# Mutating a nanobody against uridine kinase

Our target was uridine kinase from Micrococcales.

Target sequence: MERLLERLRAVHPERRALVALDGVDGVGKSHLAAELVLRAQRTGGRPVVNVGIDGFHVPRAQRAAAGLGPEGAYRGSYDYAAFRACVVEPLHRGEPITPEVWDVDADAPVTLRTVEVPPGALVVVDGIFLQRPELRAVWDAAVWVDAPFEVTVPRGAVRYPEPHDPDPEAPSNHRYVGGQRLYLAEARPRERADWLLDNTDLEHPVLR

Starting nanobody, numbered sequentially along the chain: EVQLVESGGGLVQAGGSLRLSCVASGIDVSQSLLAWYRQPPGNERDWVATIILGHTSYADSVKGRFTVSRDNAKNTLYLQMNSLEPEDTATYYCWDRFSGIWGQGTLVTVSS

Folding the sequences together gives this model.
């Protein structure tokens, strides 16, 4: 973690920078992002602001229009126009950002708020599908948080309030695992990321 | 119930200006993600502009010519369209991201 934070703090240290913390569901991205923020606060160096892509999720009722299978999961889950308007564009202008518009768990809007991004701050965005071709130019750097589906799918089954089948090949996982496979094939995020963090063991992440 | 009602469309010569209005009910425009779309004759709906809080975003084809704004007291979204071109001819719709509700549209025709 400290080595990763050191690497991220070196990304365009003279200006605000936007970094993707990318990986499949269940890989531990949000926990890693929270840990980065806490360590940055403790060291007193370059500020770190976290944004979760889940805050830009398409409302559930509207996702059916993108299809109920893997293609819909990959291409229809997030409102990237909202993400650009609320985070990317204001960051480039040195303006406050709106880090969240939607509560994915409640399937409801949030009370909208702005967050000041200090000059020279590092904005870490955690989520899935972040290195998709349409977003590739947005990132100043990208981290791929790596673990196999045999590890990540069971983690999802334990974490969420409704039951999930731990078998990646189960029919109930067809939409999300299939969507992740489409993403991996199209965007090649593991190969294209600037750093790979092996998080197969949640207690011992390994920067490679 | 969410309702969006556009107005202000019409016929205008190239180089002219129009201001479209979208009156909202059932939502608070100050706490909504609102957008303008347009559908040229015989084509799909294309994104034009988005407004949420103090953030605005524009399609490249309209950047610098169109301005999205709102009046929170009137619960109304606006689109100021300047330097209009014949390619801007379309039915213009307002849209609320969170409800997914569209207005019925207002036709803008730009003559050469």
């Amino acid at each position: 973690m400290e080595r990763l934070l050191e690497r991220l703090r070196a990304v365009h240290p003279e200006r605000r920078a936007l970094v993707a913390l990318d990986g499949v569901d269940g890989v531990g991205k949000s926990h890693l992002a929270a840990e980065l923020v806490l360590r940055a606060q403790r060291t007193g160096g370059r500020p770190v602001v976290n944004v979760g892509i889940d805050g830009f999720h398409v409302p559930r009722a509207q996702r059916a229009a993108a299809g109920l299978g893997p293609e819909g999961a990959y291409r229809g889950s997030y409102d990237y126009a909202a993400f650009r308007a609320c985070v990317v564009e204001p960051l480039h202008r040195g303006e406050p950002i709106t880090p969240e518009v939607w509560d994915v768990d409640a399937d409801a809007p949030v009370t909208l708020r702005t967050v000041e991004v200090p000059p020279g701050a590092l904005v870490v965005v955690d989520g899935i599908f972040l290195q998709r071709p349409e977003l590739r130019a947005v990132w100043d750097a990208a981290v791929w948080v790596d673990a196999p589906f045999e590890v990540t799918v069971p983690r999802g089954a334990v974490r969420y309030p409704e039951p999930h089948d731990p078998d990646p090949e189960a029919p109930s996982n067809h939409r999300y695992v299939g969507g992740q496979r489409l993403y991996l094939a199209e965007a090649r995020p593991r190969e294209r990321a600037d750093w790979l963090l092996d998080n197969t063991d949640l207690e011992h992440p390994v920067l490679r | 119930e969410v309702q969006l009602v556009e107005s202000g469309g019409g016929l205008v010569q190239a180089g002219g200006s129009l201001r479209l209005s979208c009156v909202a009910s059932g939502i608070d425009v100050s706490q909504s993600l609102l957008a303008w779309y347009r559908q040229p004759p015989g084509n799909e709906r294309d994104w034009v502009a988005t407004i949420i809080l103090g953030h605005t975003s524009y399609a490249d084809s309209v950047k610098g010519r169109f301005t999205v704004s709102r009046d929170n007291a009137k619960n109304t979204l606006y689109l100021q369209m300047n330097s209009l071109e014949p390619e801007d001819t379309a039915t213009y719709y307002c849209w609320d991201r969170f409800s997914g509700i569209w207005g019925q549209g207002t036709l803008v025709t730009v003559s050469s």

The structures and binding effects you will meet here were all predicted by computer, and none was measured in an experiment.

## Ser57→Thr and Arg97→Val

The first mutant changed two binder residues. Ser57, in CDR2, lay against the target's Ala85 and hydrogen-bonded to its Glu89. Arg97, in CDR3, formed a salt bridge with the target's Asp79 and hydrogen-bonded to its Gln62 through both backbone and side chain.

The verdict was a binder likely much looser than the parent sequence, meaning the best design so far. No reliable complex emerged. Valine offers neither charge nor side-chain hydrogen bonds, which may have mattered, but the two mutations could not be separated.

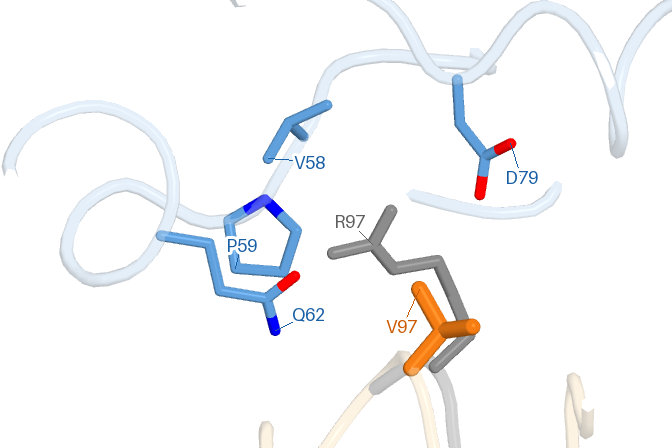
Arg97→Val beside the target's Val58, Pro59, Gln62 and Asp79, with the old side chain in gray, the new one in orange and target residues in blue. The close-ups each come from a single predicted structure, whose polar contacts are dashed; the text counts only contacts that most of the models share.

## Arg97→Ser

Next, the binder's Arg97 alone was changed, the residue that linked the target's Asp79 and Gln62.

With Arg97→Ser made, binding was likely to be far poorer. Serine kept only the backbone hydrogen bond to Gln62. Arginine's long, charged side chain can donate hydrogen bonds in several directions, and serine was presumably too short to serve either partner.

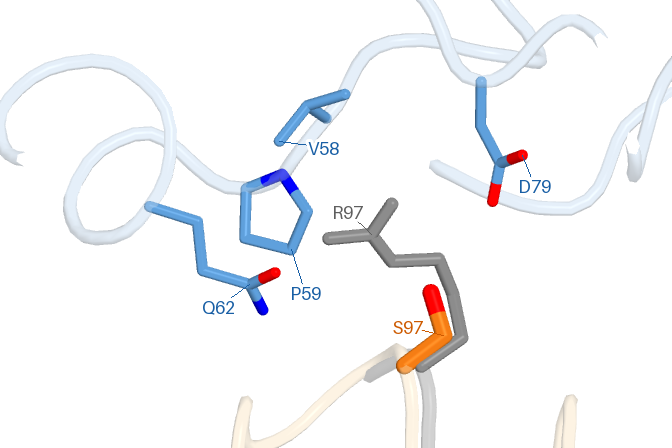
Arg97→Ser with the target's Gln62 and Asp79.

## Gln31→Ser and Arg97→Tyr

Here the same arginine was replaced along with Gln31 in the binder's CDR1, which rested on the target's Leu112 and hydrogen-bonded to its backbone.

The pair was expected to lower affinity sharply, and the model found no dependable placement. Tyrosine cannot form a salt bridge, and serine has less reach than glutamine, so either could have contributed.

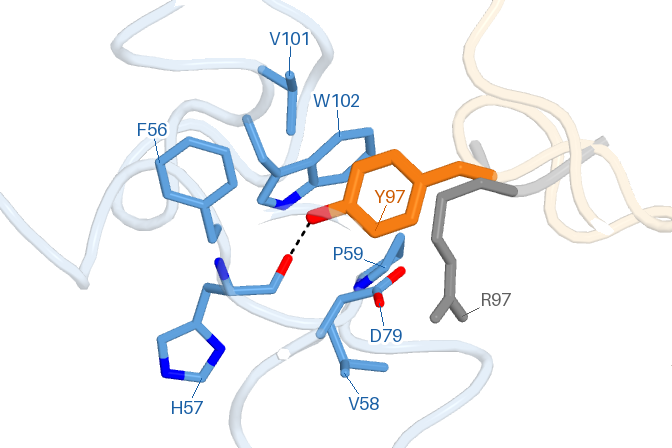
Arg97→Tyr among target residues including Phe56, Asp79 and Trp102.

## Ile52→Val and Leu53→Met

That brings us to two neighbors in the binder's CDR2. Ile52 touched the target's Cys86, Val101 and Leu112, while Leu53 lay against its Leu112 and Arg113.

For binding the target, these mutations were predicted to make the binder superior to the parent sequence. Val52 retained only Cys86, but Met53 kept both of leucine's partners and extended to Thr114. A flexible, unbranched methionine may have followed this target loop more closely, though neither mutation was tested alone. Both were carried forward into the new parent sequence.

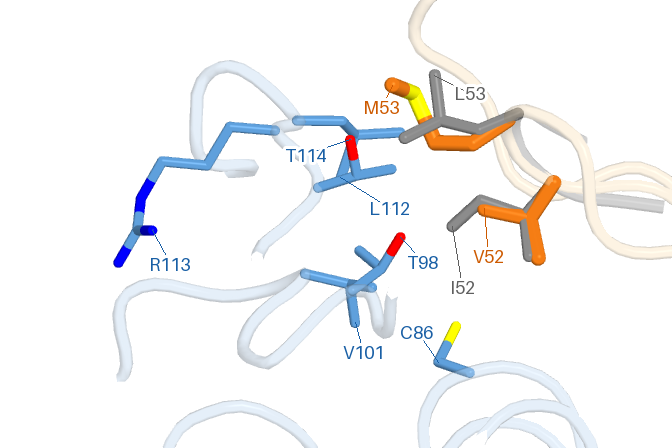
Ile52→Val and Leu53→Met with the target's Cys86, Val101, Leu112, Arg113 and Thr114.

## Phe98→Val

Now consider Phe98, in the binder's CDR3. Its ring sat against the target's Val101, Trp102 and Pro109, and its backbone hydrogen-bonded to Gln62.

Once valine was in place, the binder was predicted to hold the target far more loosely. No convincing bound structure was obtained. A small, branched side chain probably could not cover that hydrophobic patch as the flat ring had.

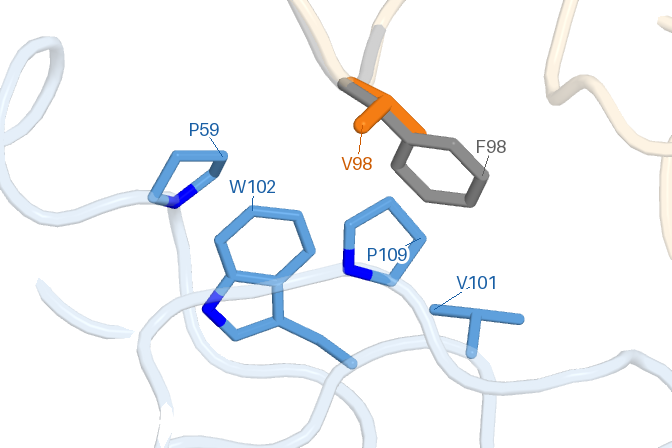
Phe98→Val, laid onto the earlier design's pose, near the target's Val101, Trp102 and Pro109.

## Arg97→Asn

This mutant put a neutral amide in place of the binder's Arg97, which still bridged the target's Asp79 and Gln62.

Engineered into the parent sequence, the mutation greatly loosened predicted binding. Asn97 kept the backbone bond to Gln62 and hydrogen-bonded to Asp79, but the salt bridge and the side-chain bond to Gln62 were gone. Elsewhere, the binder's Met53 left Arg113 and Thr114, and Phe98 lost its bond to Gln62. New contacts from the binder's Leu33, Trp47 and Ser57 apparently did not compensate.

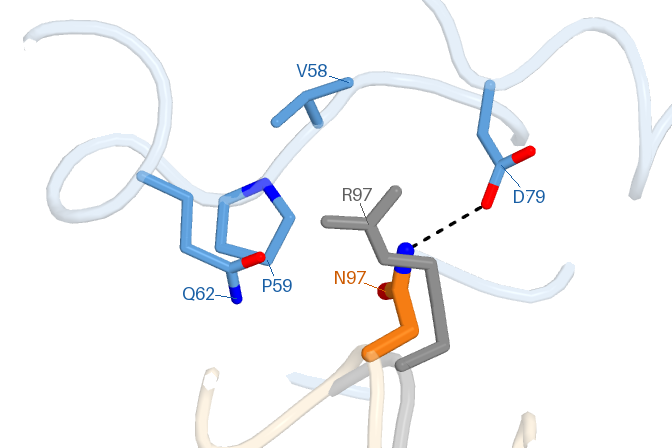
Arg97→Asn with the target's Pro59, Gln62 and Asp79.

## Ser32→Arg and Val52→Ser

The binder's Ser32, in CDR1, only grazed the target's Leu112, while its Val52 rested on the target's Cys86.

This double mutant came out as likely to bind much more weakly than the parent sequence, with no trustworthy complex to inspect. Serine may have given up a useful nonpolar contact, or arginine may have been awkward beside a leucine.

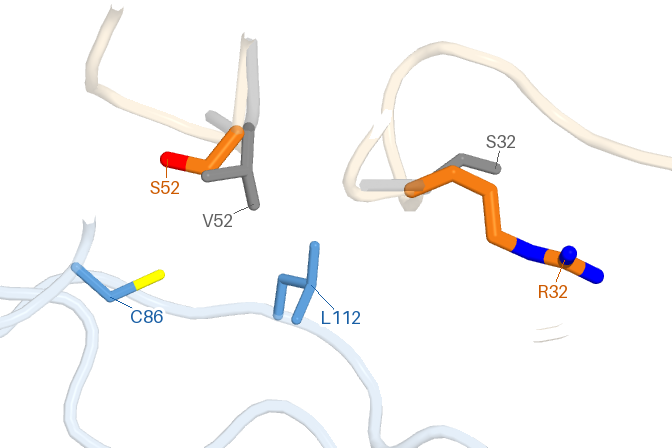
Ser32→Arg and Val52→Ser, laid onto the earlier design's pose, with the target's Cys86 and Leu112.

## Phe98→Met

Here a flexible hydrophobic chain replaced the binder's ring against the target's Val101, Trp102 and Pro109.

If this mutation was made, binding was likely to be much poorer. Met98 touched the same residues, yet its backbone bond to Gln62 disappeared, and the binder's Met53 lost Arg113. The patch seemed to need a particular shape as well as a hydrophobic partner.

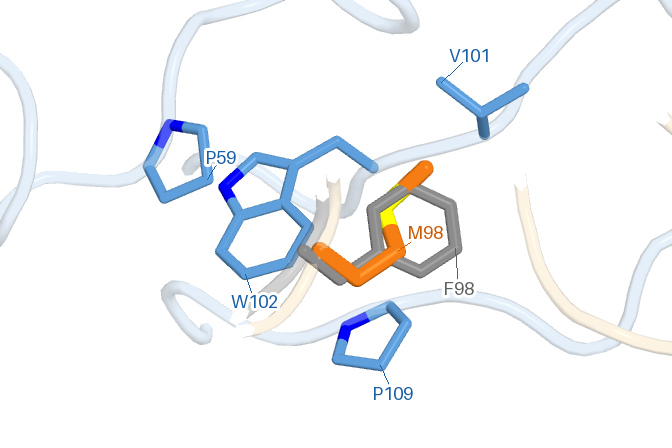
Phe98→Met with the target's Val101, Trp102 and Pro109.

## Ser57→Pro

Back in CDR2, the binder's Ser57 was at this stage held by a hydrogen bond to the target's Glu89.

Ser57→Pro was expected to raise affinity for the target. Proline gave up that bond and settled against Ala85, on a target helix. An exposed hydrogen bond competes with water and may have been worth little, whereas proline offered a nonpolar surface and perhaps a stiffer backbone. Pro57 joined Val52 and Met53 in the parent sequence.

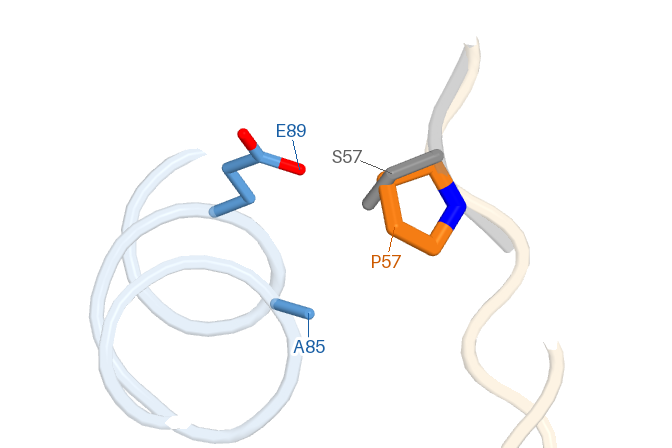
Ser57→Pro with the target's Ala85 and Glu89.

## Val52→Ile and Phe98→Leu

This mutant restored isoleucine where the binder's Val52 met the target's Cys86. It also put leucine where Phe98 met Val101, Trp102 and Pro109.

In binding terms, the pair presumably left the binder far inferior to the parent sequence. The model could not place it with confidence. Ile52 had been compatible with the starting complex, so I would suspect the missing ring, although this mutant did not isolate it.

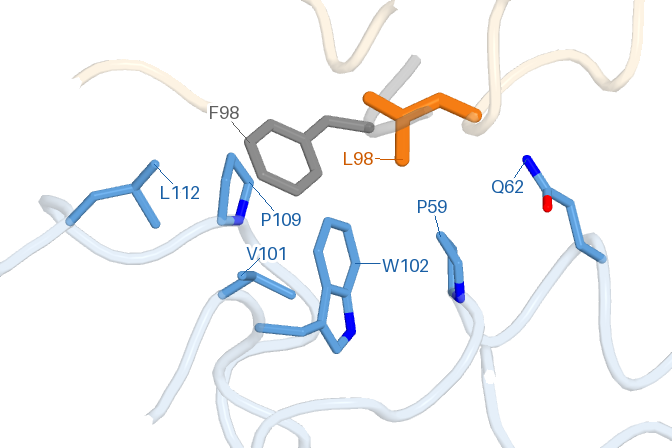
Phe98→Leu among target residues including Gln62, Val101, Trp102 and Pro109.

## Gly100→Glu

A little further along the binder's CDR3, Gly100 made only glancing contact with the target's Gln62.

Once it became glutamate, the binder was predicted to bind much more loosely. Glu100 lay against Gln62, while the binder's Arg97 lost its backbone bond to that residue. The added side chain may have crowded the site or altered a loop shape that glycine allowed.

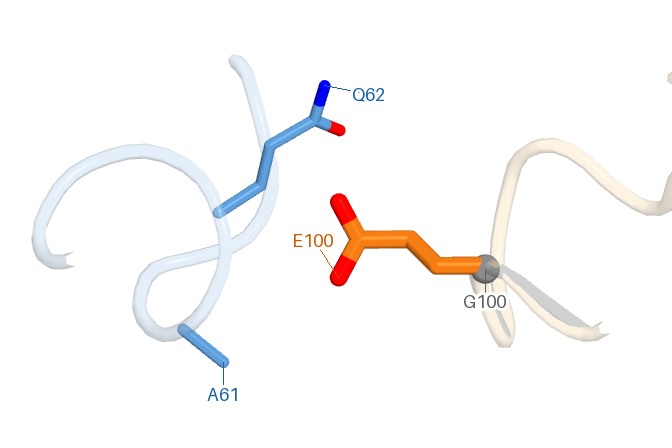
Gly100→Glu with the target's Ala61 and Gln62.

## Ser32→Arg and Arg97→Lys

The binder's Ser32, at the fringe of the target's Leu112, was changed together with Arg97, the partner of Asp79 and Gln62.

Built into the parent sequence, these mutations loosened modelled binding substantially. Arg32 still only brushed Leu112. Lys97 kept the salt bridge and the backbone bond, but made no side-chain bond to Gln62. Positive charge alone may therefore have been insufficient, though Arg32 could have shared the blame.

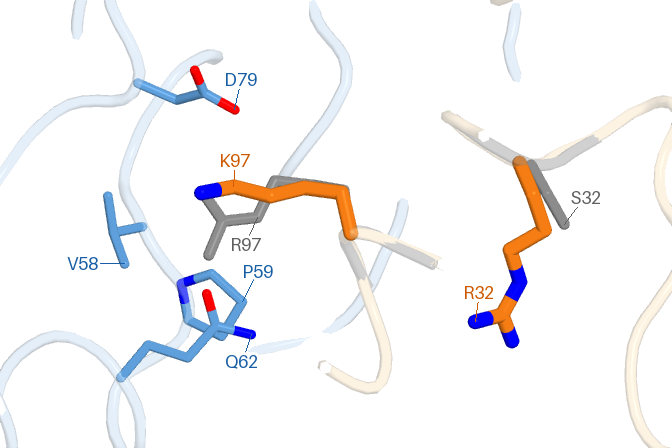
Arg97→Lys, from the mutant also carrying Ser32→Arg, with the target's Gln62 and Asp79.

## Phe98→Tyr

This mutation added just a hydroxyl to the binder's ring lying on the target's Val101, Trp102 and Pro109.

The result was a binder likely far looser than the parent sequence. Yet Tyr98 kept all of phenylalanine's contacts and added a hydrogen bond to the backbone of Val101, so the contacts did not explain the loss. The cost of stripping water from the hydroxyl was one possibility.

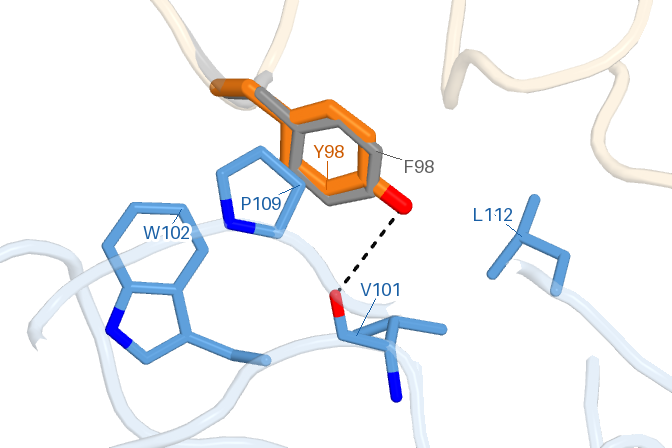
Phe98→Tyr with the target's Val101, Trp102, Pro109 and Leu112.

## Leu33→Val and Ser99→Gln

Both of these binder residues were peripheral: Leu33 in CDR1 skimmed the target's Ala82, and Ser99 in CDR3 skimmed its Gln62.

With both mutations made, binding was likely to be far poorer. Val33 now touched the target's Val101, and Gln99 remained marginal. Those contacts gave no clear reason for the decline.

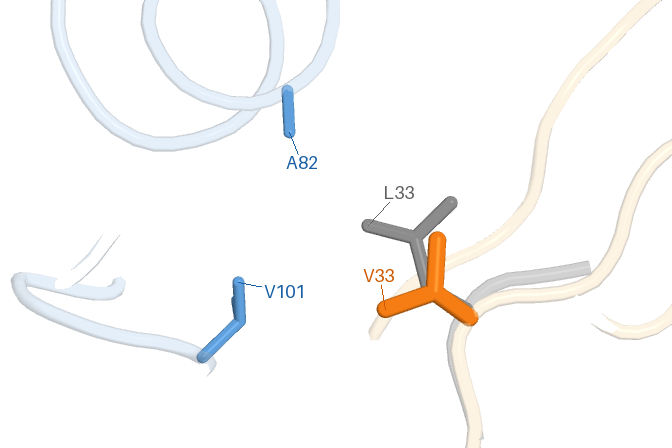
Leu33→Val with the target's Ala82 and Val101.

## Gly100→Tyr

Here an aromatic ring went where the binder's Gly100 had scarcely met the target's Gln62.

Gly100→Tyr was expected to reduce affinity greatly. Tyr100 lay against Pro59 and Gln62, and the binder's Arg97 gained packing against Asp79, but it lost both its backbone and side-chain bonds to Gln62. As with glutamate, a side chain here seemed to disturb the arginine's hold.

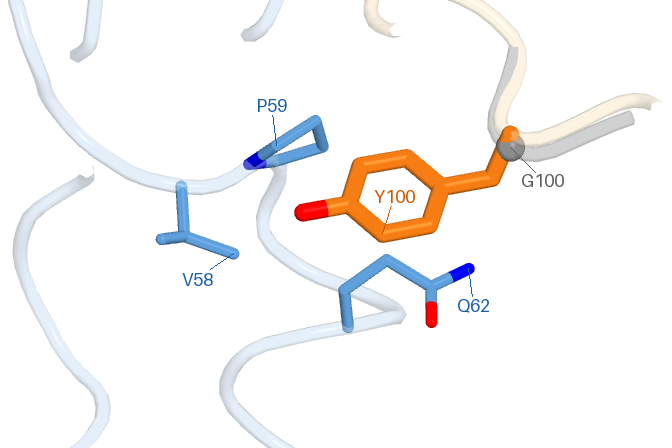
Gly100→Tyr with the target's Val58, Pro59 and Gln62.

## Phe98→Leu and Ser99→Asp

This mutant changed adjacent binder residues: Phe98, seated on the target's Val101, Trp102 and Pro109, and Ser99, at the edge of Gln62.

As a binder, it was presumably much inferior to the parent sequence. It was also modelled in a different position. Leu98 met the target's Glu35, Leu38, Arg39 and Arg42, with a backbone bond to Arg39, and Asp99 formed a salt bridge with Arg42. I would read that as a weakened fit at the original site, without assigning it to either mutation.

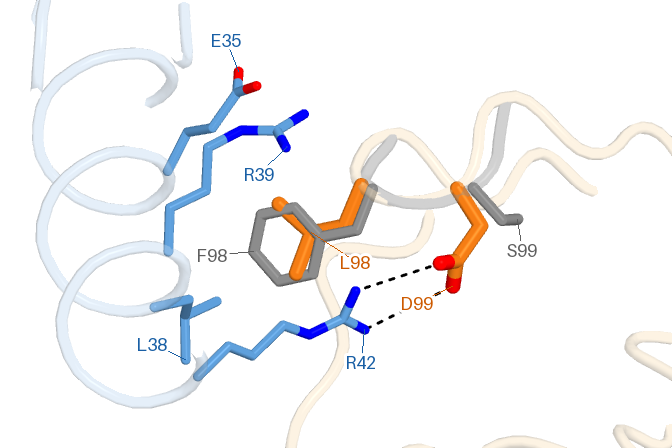
Phe98→Leu and Ser99→Asp, with the old binder laid onto the new pose, beside the target's Glu35, Leu38, Arg39 and Arg42.

## Leu33→Ala and Gly100→His

The binder's Leu33 and Gly100 had only faint contact with the target's Ala82 and Gln62, respectively.

Once both were replaced, the binder was predicted to bind far more loosely, and no credible complex formed in the model. Histidine may have intruded as the other side chains at position 100 seemed to, but Ala33 could also have contributed.

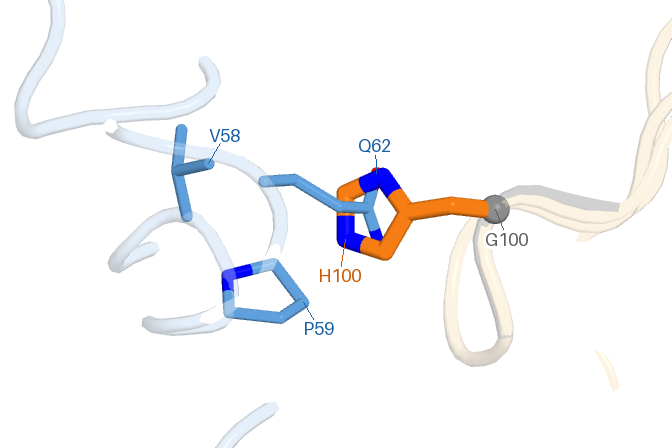
Gly100→His, laid onto the earlier design's pose, near the target's Val58, Pro59 and Gln62.

## What this target wants from a binder

The best design carried Ile52→Val, Leu53→Met and Ser57→Pro, all in CDR2. It was predicted to bind far better than the starting nanobody, with a confidently modelled interface.

Final sequence: EVQLVESGGGLVQAGGSLRLSCVASGIDVSQSLLAWYRQPPGNERDWVATIVMGHTPYADSVKGRFTVSRDNAKNTLYLQMNSLEPEDTATYYCWDRFSGIWGQGTLVTVSS

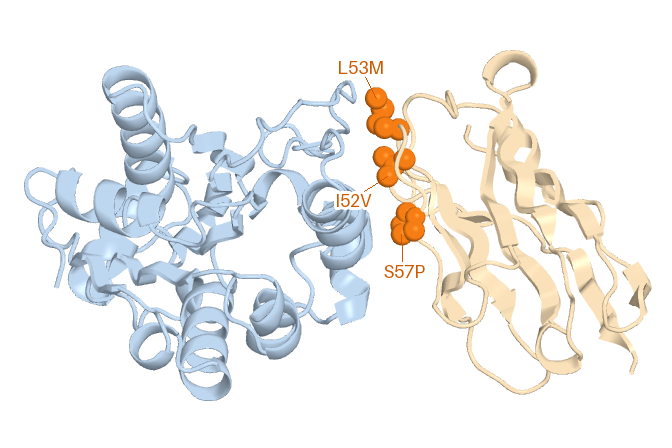
The whole final complex, with the target in pale blue, the binder in pale orange and side chains that differ from the start as orange spheres.

In the binder's CDR3, the predictions favored arginine at 97, able to engage both the target's Asp79 and Gln62. They favored phenylalanine at 98 against Val101, Trp102 and Pro109, where even tyrosine fared badly, and glycine at 100, leaving room beside Gln62.

In CDR2, they favored nonpolar side chains: valine at 52 on the target's Cys86, together with methionine at 53 along Leu112 to Thr114, and proline at 57 on Ala85. The binder's His55 touched the target's Ala85, Cys86, Pro90 and Ile97 and hydrogen-bonded to Thr98, but was never mutated. Gln31, which held the target's Leu112, was never tested alone.

What the predictions discouraged was replacing Arg97 or Phe98, or adding a side chain at 100. They also warned against trusting a new contact for its own sake, since several mutants gained one and were still expected to bind much more weakly.